# Fitting a nanobody to a charged helical surface

The target was a phosphopantetheine-binding protein from Methylosinus. Its binding site, built from helices and neighboring loops, posed a common chemical problem: small and aliphatic side chains lay among acidic and basic ones. Burying nonpolar surface is generally favorable, but taking water away from a polar group is costly unless that group finds a new partner.

Target sequence: MADDPQEKAKLVEEIIEVIAAEGMVDRTKVTPDATIESLDLKSVDIVMILTALEEKFNVYIPMDGSLQDAKTVEALIGAIAEYVMKEREKQ

Starting nanobody sequence: QVQLVETGGGLVQAGGSLRLSCVASGGTLVITEMGWFRQAPGKERDFVAGIFIDTGFSYYQDSVKGRFTISRDNAKNTVYLQMNSLKPEDTAVYYCKATVSRSRSDPNRSDVWGRGTLVTVSS

Computed backbone of the complex, before any changes:
């Protein structure tokens, strides 16, 4: 019933990999307190990251308030991970 | 051949704090993730907290969120579990676990466990 924290952890790791690859950033800089600005990620990078995540997880990820309101990488990744987990429960 | 040694367990009164340490040594494999599990007598080993070594992202079992903090010191190959506001139900043997691989992108992963350290919380 409750979310498996280790399943969420694996998802977070996969999301970090995509952010680093598509954003062309050093993985070690993708830390919880990092920001979109500190990683020098532009709008096009965000679109490419989301597209790659949609393909990887076979889901559609809408740019809604949770994703648009995220200030830190931790918040952004958390929102994406929760959305993907919710979509997996529907199946 | 990675080996894990836990320290910092002991007896503490409810409401108190303890800090556990887990030192990793040996081996040629990359440690990608470390975490803490606990096992009370007669119960299964339960997840407590985990941390990704290269980024510092951490995650927690709901029952310990806000009270426990996992952290890392990569220069010392050590992770810590700061346990605050301890309750009698936190009494358990706490085990350190490390996930290792040949590289961060390599899907071949295996787990290494420490020997455990006892934490007793008295009421």
């Amino acid at each position: 019933m409750a979310d498996d924290p280790q399943e969420k952890a694996k998802l977070v790791e996969e999301i970090i990999e995509v952010i680093a690859a598509e954003g062309m950033v050093d993985r070690t800089k993708v830390t919880p307190d990092a920001t979109i600005e500190s990683l020098d990620l532009k709008s096009v990078d965000i679109v490419m990251i989301l597209t790659a995540l949609e393909e990887k997880f076979n889901v559609y990820i809408p740019m809604d308030g949770s994703l648009q309101d995220a200030k830190t990488v931790e918040a952004l990744i958390g929102a994406i991970a929760e959305y993907v987990m919710k979509e997996r429960e529907k199946q | 051949q990675v080996q894990l040694v836990e320290t910092g367990g002991g007896l503490v009164q409810a409401g108190g704090s303890l800090r556990l340490s887990c030192v990793a040594s040996g081996g040629t494999l990359v440690i990608t993730e470390m975490g803490w599990f606990r096992q009370a007598p007669g119960k299964e080993r339960d997840f407590v907290a985990g941390i990704f070594i290269d980024t510092g992202f951490s995650y927690y079992q709901d029952s310990v969120k806000g009270r426990f903090t996992i952290s890392r010191d990569n220069a010392k190959n050590t992770v810590y579990l700061q346990m605050n506001s301890l309750k009698p139900e936190d009494t358990a043997v706490y085990y350190c676990k490390a996930t290792v691989s040949r590289s961060r992108s390599d899907p071949n992963r295996s787990d290494v466990w420490g020997r455990g350290t006892l934490v007793t919380v008295s009421s």

Numbering runs sequentially along each chain and follows no antibody scheme. All structures and binding changes were computed, not measured in the lab.

In the starting model, the binder's CDR2 loop supplied most contacts. Its F52, F57 and Y59 lay against the target's first helix, and its D54 formed a salt bridge with the target's R27. From CDR3, R109 paired with the target's E13, while framework residues F37 and F47 met the target's Q6. Each variant was made from the best design so far, the incumbent, and compared with it.

## Variant 1

Once F to R at position 52 and Y to M at position 59 were adopted, the binder was predicted to hold the target far more loosely. The binder's F52 had covered the target's A9, V12 and E13, and its Y59 had met Q6 and A9. The variant could not be placed reliably, so its contacts were unknown. Arginine might have paired with the target's E13, but losing both rings probably cost too much nonpolar contact. The starting design remained the incumbent.

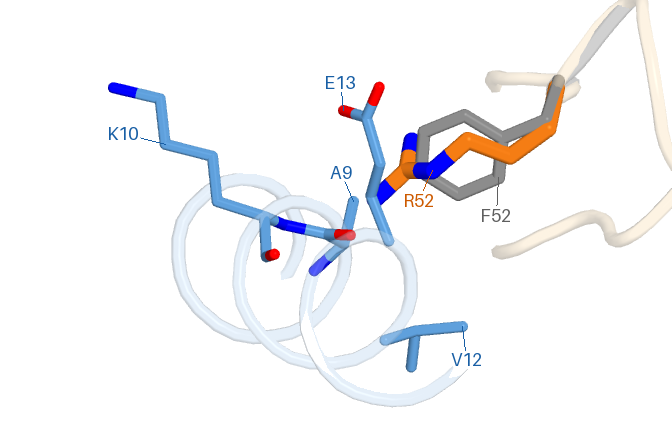
F to R at position 52, laid onto the earlier pose near the target's A9, V12 and E13, with the old side chain gray, the new one orange and target residues blue. Each close-up shows one of several predicted models, with close polar atoms joined by dashes; the text goes by what most predictions agree on, which may be fewer bonds.

## Variant 2

With G to V at position 56, Y to F at position 59 and S to A at position 101 in place, the binder far outperformed the incumbent in the prediction. Binder G56 had only grazed the target's P32, whereas valine rested against it. The ring at 59 traded the target's Q6 for V12 and kept A9, a nonpolar setting suited to phenylalanine. Position 101, in CDR3, made no lasting contact either way.

Elsewhere, binder F52 reached the target's I16, binder E33 no longer lay near the like-charged E13, and the D54 salt bridge was lost. Better nonpolar packing plausibly outweighed that loss, though no single mutation could be credited. All three were carried forward.

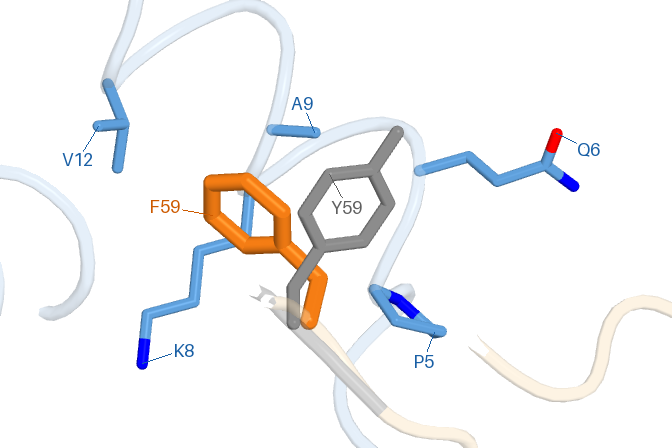
Y to F at position 59, near the target's Q6, A9 and V12.

## Variant 3

Evaluating F to K at position 52, T to Y at position 55 and F to Y at position 59 suggested much poorer predicted binding. No dependable binding mode emerged. Lysine put a charge where a ring had covered the target's A9, V12, E13 and I16. Tyrosine added bulk at 55, where threonine had brushed the target's I16, R27 and nearby loop, and a hydroxyl at 59. Any of these could have been responsible, and none was kept.

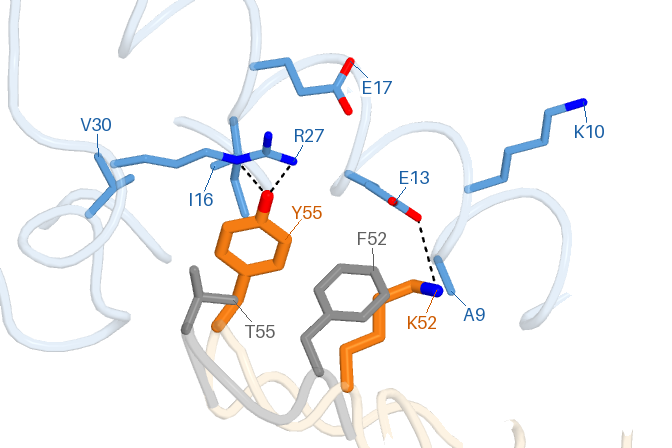
T to Y at position 55 and F to K at position 52, near the target's E13, I16, R27 and V30.

## Variant 4

The variant with F to L at position 52, V to G at position 56 and F to Y at position 59 was modelled as a severely compromised binder. Its placement was uncertain. It shrank the side chain over the target's first helix, removed the valine that met the target's P32 and restored the hydroxyl at 59. Undoing two of the mutations from variant 2 may have been costly, but leucine's own effect could not be separated. The incumbent stood.

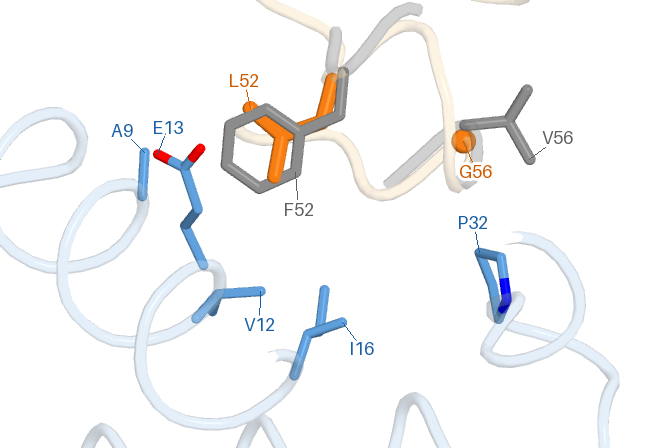
F to L at position 52 and V to G at position 56, near the target's V12, E13, I16 and P32.

## Variant 5

Once V to I at position 56 and F to L at position 59 were introduced, predicted binding became far weaker. The old side chains had met the target's P32 and its A9 and V12, respectively; the new ones yielded no trustworthy complex. Both replacements were nonpolar, so shape probably mattered. Isoleucine may have crowded the proline, or leucine may have covered the helix less well than a flat ring. Both were discarded.

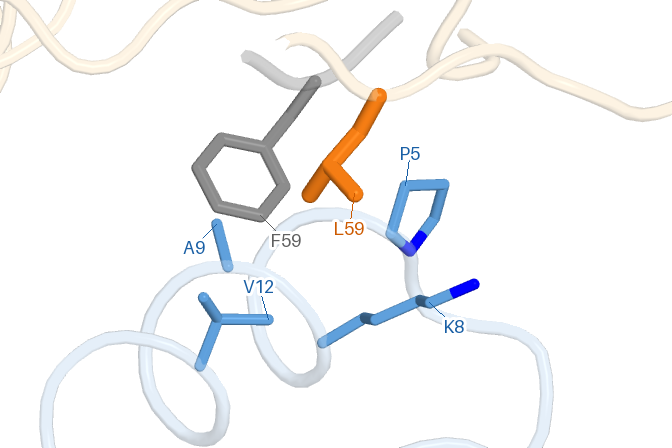
F to L at position 59, near the target's K8, A9 and V12.

## Variant 6

With T to L at position 55 and F to I at position 57, the binder was expected to fall far short of the incumbent. Binder T55 had made only light contacts, but F57 had lain among the target's V12, I16, T31, P32, E74 and I77, bridging two helices and a loop. The variant had no well-defined position on the target. A smaller, branched side chain probably could not fill that space, although leucine at 55 may also have interfered. Neither was retained.

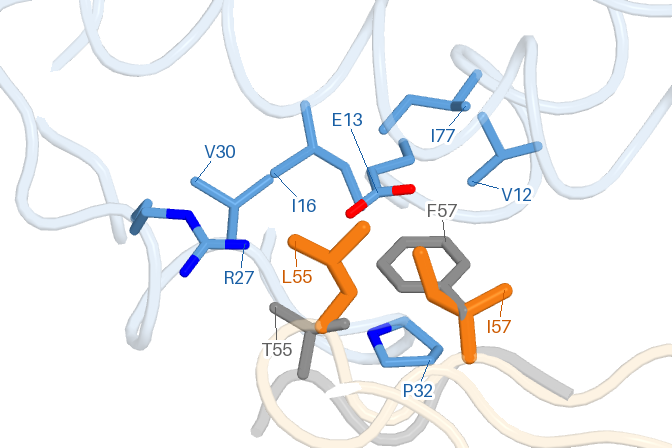
F to I at position 57 and T to L at position 55, laid onto the earlier pose near the target's V12, I16, P32 and I77.

## Variant 7

Assessing F to Y at position 59 and A to S at position 101 pointed to much poorer modelled binding. Tyrosine kept the target's A9 but lost V12, and binder F52 lost I16. Position 101 again had no persistent contact, making the hydroxyl at 59 the likelier cause, perhaps by displacing the ring. This sequence differed from the start only by V56, so valine alone did not account for the predicted gain in variant 2. The incumbent was unchanged.

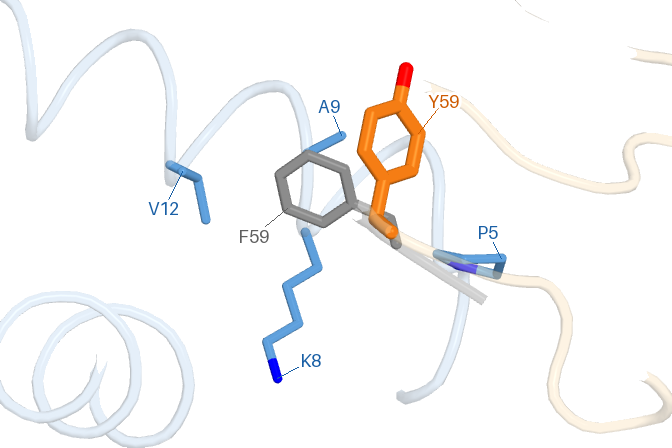
F to Y at position 59, near the target's K8, A9 and V12.

## Variant 8

The variant with F to L at position 52 and K to N at position 97 behaved computationally as an improved binder. Leucine kept the target's E13 but gave up A9, V12 and I16. Position 97, in CDR3, had no stable contact before or after. Meanwhile, binder D54 regained its salt bridge with the target's R27, and binder R104 settled against that same arginine.

The smaller leucine may have let CDR2 reseat, though an indirect effect of N97 was also possible. Leucine was evidently tolerated here, which turned suspicion in variant 4 toward its companions. Both mutations were carried forward.

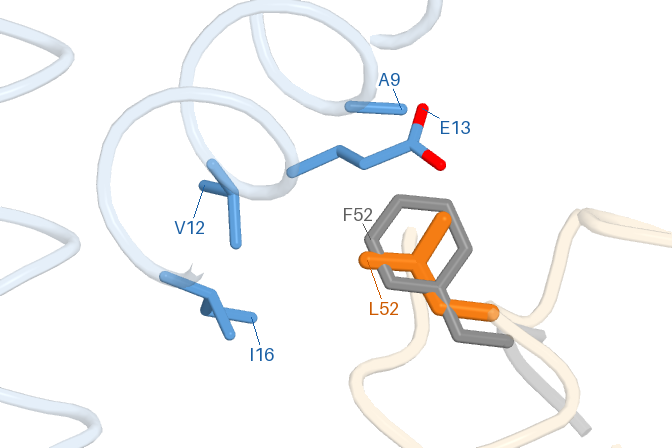
F to L at position 52, near the target's A9, V12, E13 and I16.

## Variant 9

Once T to Y at position 32 and F to G at position 57 were made, the binder was computed to grip the target far more loosely. Binder T32, in CDR1, had only skimmed the target's E13. Glycine removed the whole ring that had reached from the target's V12 to I77, and no reliable complex remained. Emptying that space was the likelier cause, but tyrosine's bulk could have contributed. The variant was set aside.

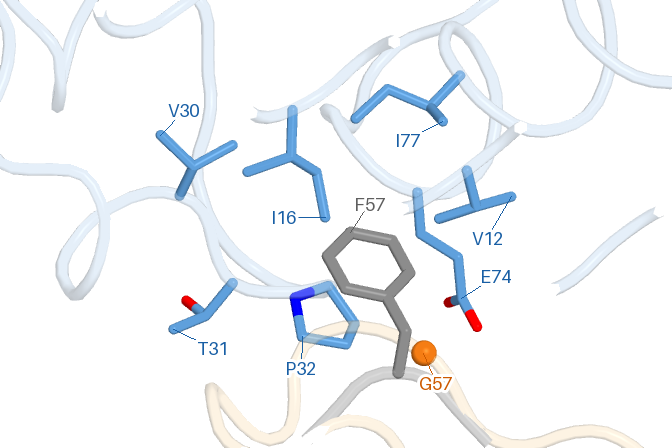
F to G at position 57, laid onto the earlier pose near the target's V12, I16, P32 and I77.

## Variant 10

With V to D at position 56 and F to Y at position 59, the binder's predicted performance fell far below the incumbent's. Binder V56 had rested on the target's P32, and F59 by now covered K8, A9 and V12. The variant's orientation was unresolved. Proline offers a carboxylate no hydrogen-bond donor, so aspartate may have lost water without compensation, adding to any cost of the hydroxyl at 59. Neither mutation advanced.

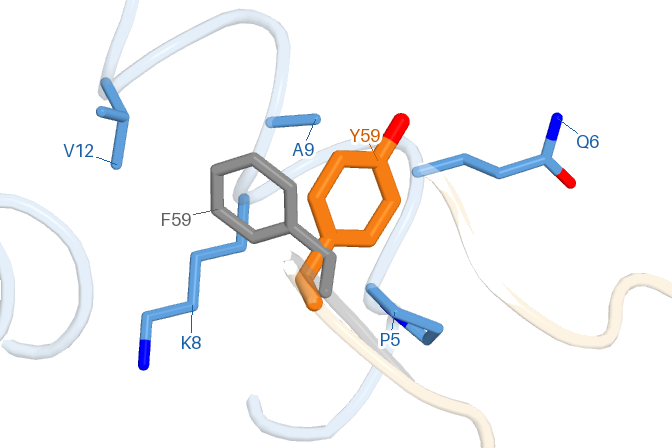
F to Y at position 59, laid onto the earlier pose near the target's K8, A9 and V12.

## Variant 11

Assessing L to R at position 52, T to A at position 55 and R to Y at position 109 led to a prediction of far weaker binding. Binder L52 had touched the target's E13, T55 had by now settled on I16 and V30, and R109 had formed a salt bridge with E13. No credible arrangement was found for the variant. Arginine at 52 apparently could not replace both the lost charge pair and the lost nonpolar surface. The incumbent stayed.

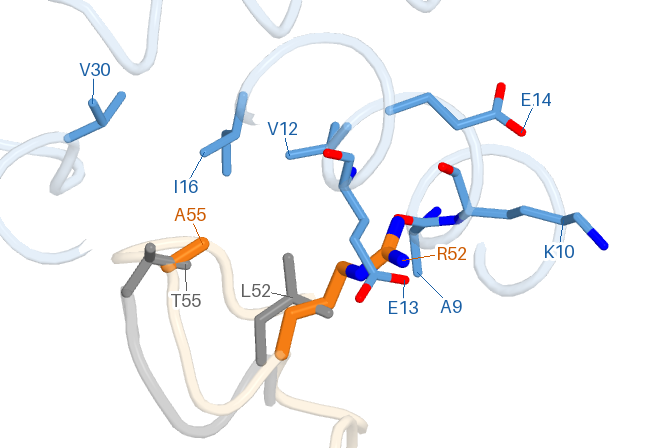
L to R at position 52 and T to A at position 55, laid onto the earlier pose near the target's E13, I16 and V30.

## Variant 12

The variant with T to I at position 32 and E to M at position 33 was predicted to be an improved binder. Two glancing CDR1 contacts became firm ones: I32 lay against the target's E13 and M33 against its A9. Binder L52 also reached the target's V12.

Glutamate's methylene groups can support nonpolar packing while its charged tip pairs elsewhere, which may explain why isoleucine suited E13. Methionine also removed a negative charge facing an acidic helix. Their shares could not be separated, and both were carried forward.

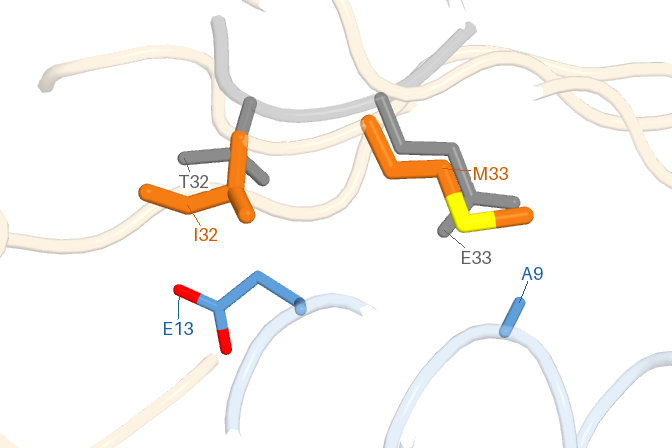
T to I at position 32 and E to M at position 33, near the target's A9 and E13.

## Variant 13

Once F to E at position 57 and F to P at position 59 were adopted, binding was expected to be far looser. Both rings facing the target's V12 were gone, and the complex was no longer well defined. Glutamate would have brought a charge into a largely nonpolar space beside the target's acidic E74, while proline may have distorted the binder's backbone. Both were rejected.

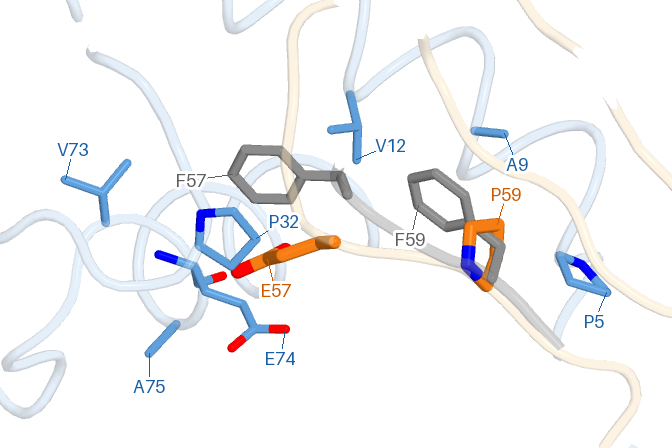
F to E at position 57 and F to P at position 59, laid onto the earlier pose near the target's A9, V12, P32 and E74.

## Variant 14

With D to L at position 54, F to L at position 57 and F to K at position 59, the binder greatly underperformed the incumbent in the model. It could not be positioned with confidence. Leucine at 54 could not form the salt bridge with the target's R27, leucine at 57 offered less surface, and lysine at 59 would have approached the target's K8. Each was a plausible liability, and the incumbent was retained.

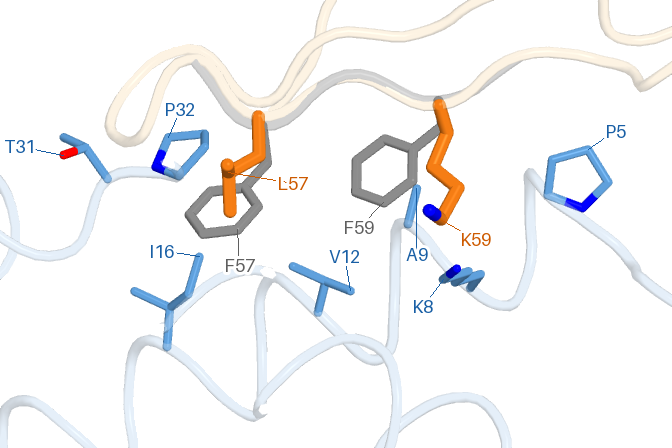
F to K at position 59 and F to L at position 57, laid onto the earlier pose near the target's K8, V12, I16 and P32.

## Variant 15

Evaluating L to M at position 52 and F to M at position 57 indicated much poorer computed binding. Binder M52 kept the target's E13 but exchanged V12 for I16. M57 kept the target's I16, P32 and E74 and gained V30, but lost V12, T31 and I77. Binder T55 also lost I16, and F59 lost K8. Flexible methionines thus found contacts, but seemingly could not reproduce the fit around the target's V12. Neither was kept.

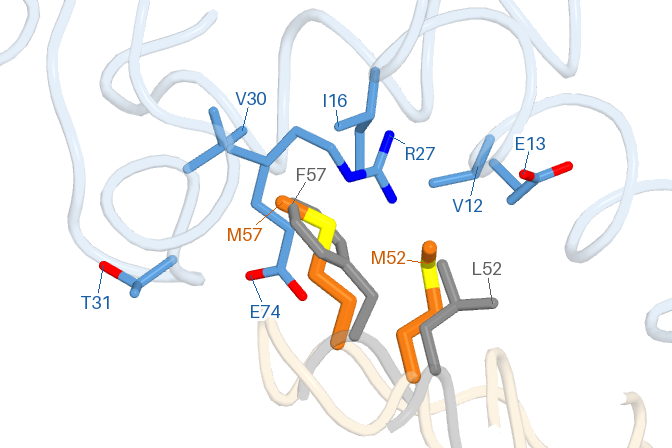
F to M at position 57 and L to M at position 52, near the target's V12, E13, I16 and E74.

## Variant 16

The variant with F to Y at position 59 and N to D at position 108 was computed to be a badly compromised binder. Tyrosine met the same target residues as phenylalanine, K8, A9 and V12, and position 108 in CDR3 made no sustained contact in either form. The contacts therefore did not explain the result. A poorly solvated hydroxyl would fit the earlier variants with tyrosine at 59, but the added negative charge could also have mattered. The incumbent stood.

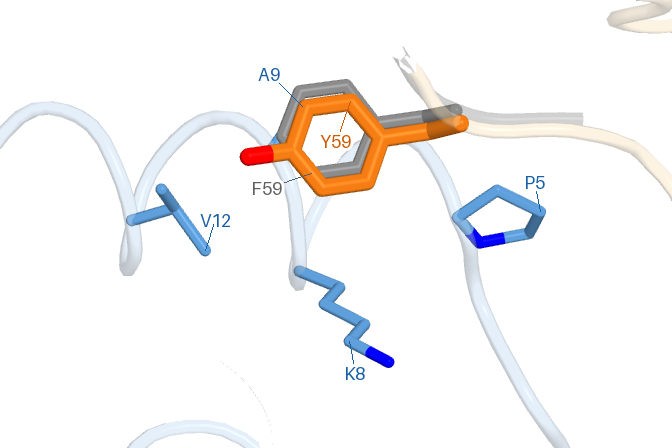
F to Y at position 59, near the target's K8, A9 and V12.

## The final design

The overall best was variant 12, which had a confidently modelled interface and was predicted to bind far better than the start. It carried the mutations of variants 2, 8 and 12: I32, M33, L52, V56, F59, N97 and A101.

Final sequence: QVQLVETGGGLVQAGGSLRLSCVASGGTLVIIMMGWFRQAPGKERDFVAGILIDTVFSFYQDSVKGRFTISRDNAKNTVYLQMNSLKPEDTAVYYCNATVARSRSDPNRSDVWGRGTLVTVSS

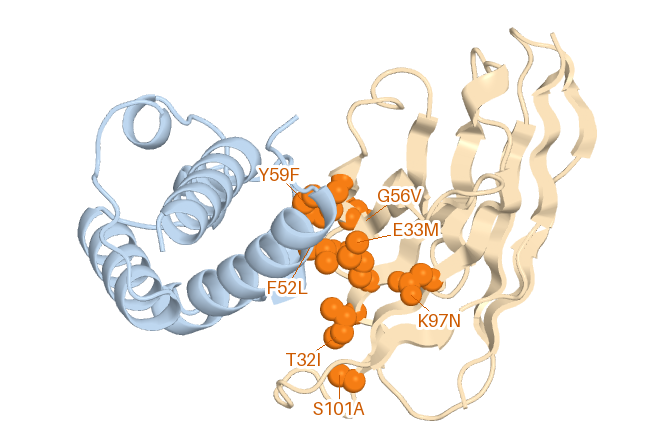
The final complex, with the target pale blue, the binder pale orange and side chains that differ from the start as orange spheres.

## What this target wants from a binder

The predictions favored a nonpolar CDR2 centered on two phenylalanines. Binder F57 filled the space bounded by the target's V12, I16, P32 and I77, while F59 covered its K8, A9 and V12. Around them, the favored binder had leucine at 52 against the target's V12 and E13, threonine at 55 against I16 and V30, and valine at 56 against P32. Nonpolar I32 and M33 extended the coverage along the first helix.

The favored design also paired binder D54 with the target's R27 and binder R109 with its E13, though the first pair was not essential. Framework F37 and F47 met the target's Q6 at both start and finish but were never varied.

The predictions argued against replacing F57, even with another nonpolar residue, against tyrosine or nonaromatic residues at 59, and against charges at 52, 56, 57 or 59. Because every variant combined mutations, these preferences remained inferences, best supported where the same pattern recurred, as at binder positions 57 and 59.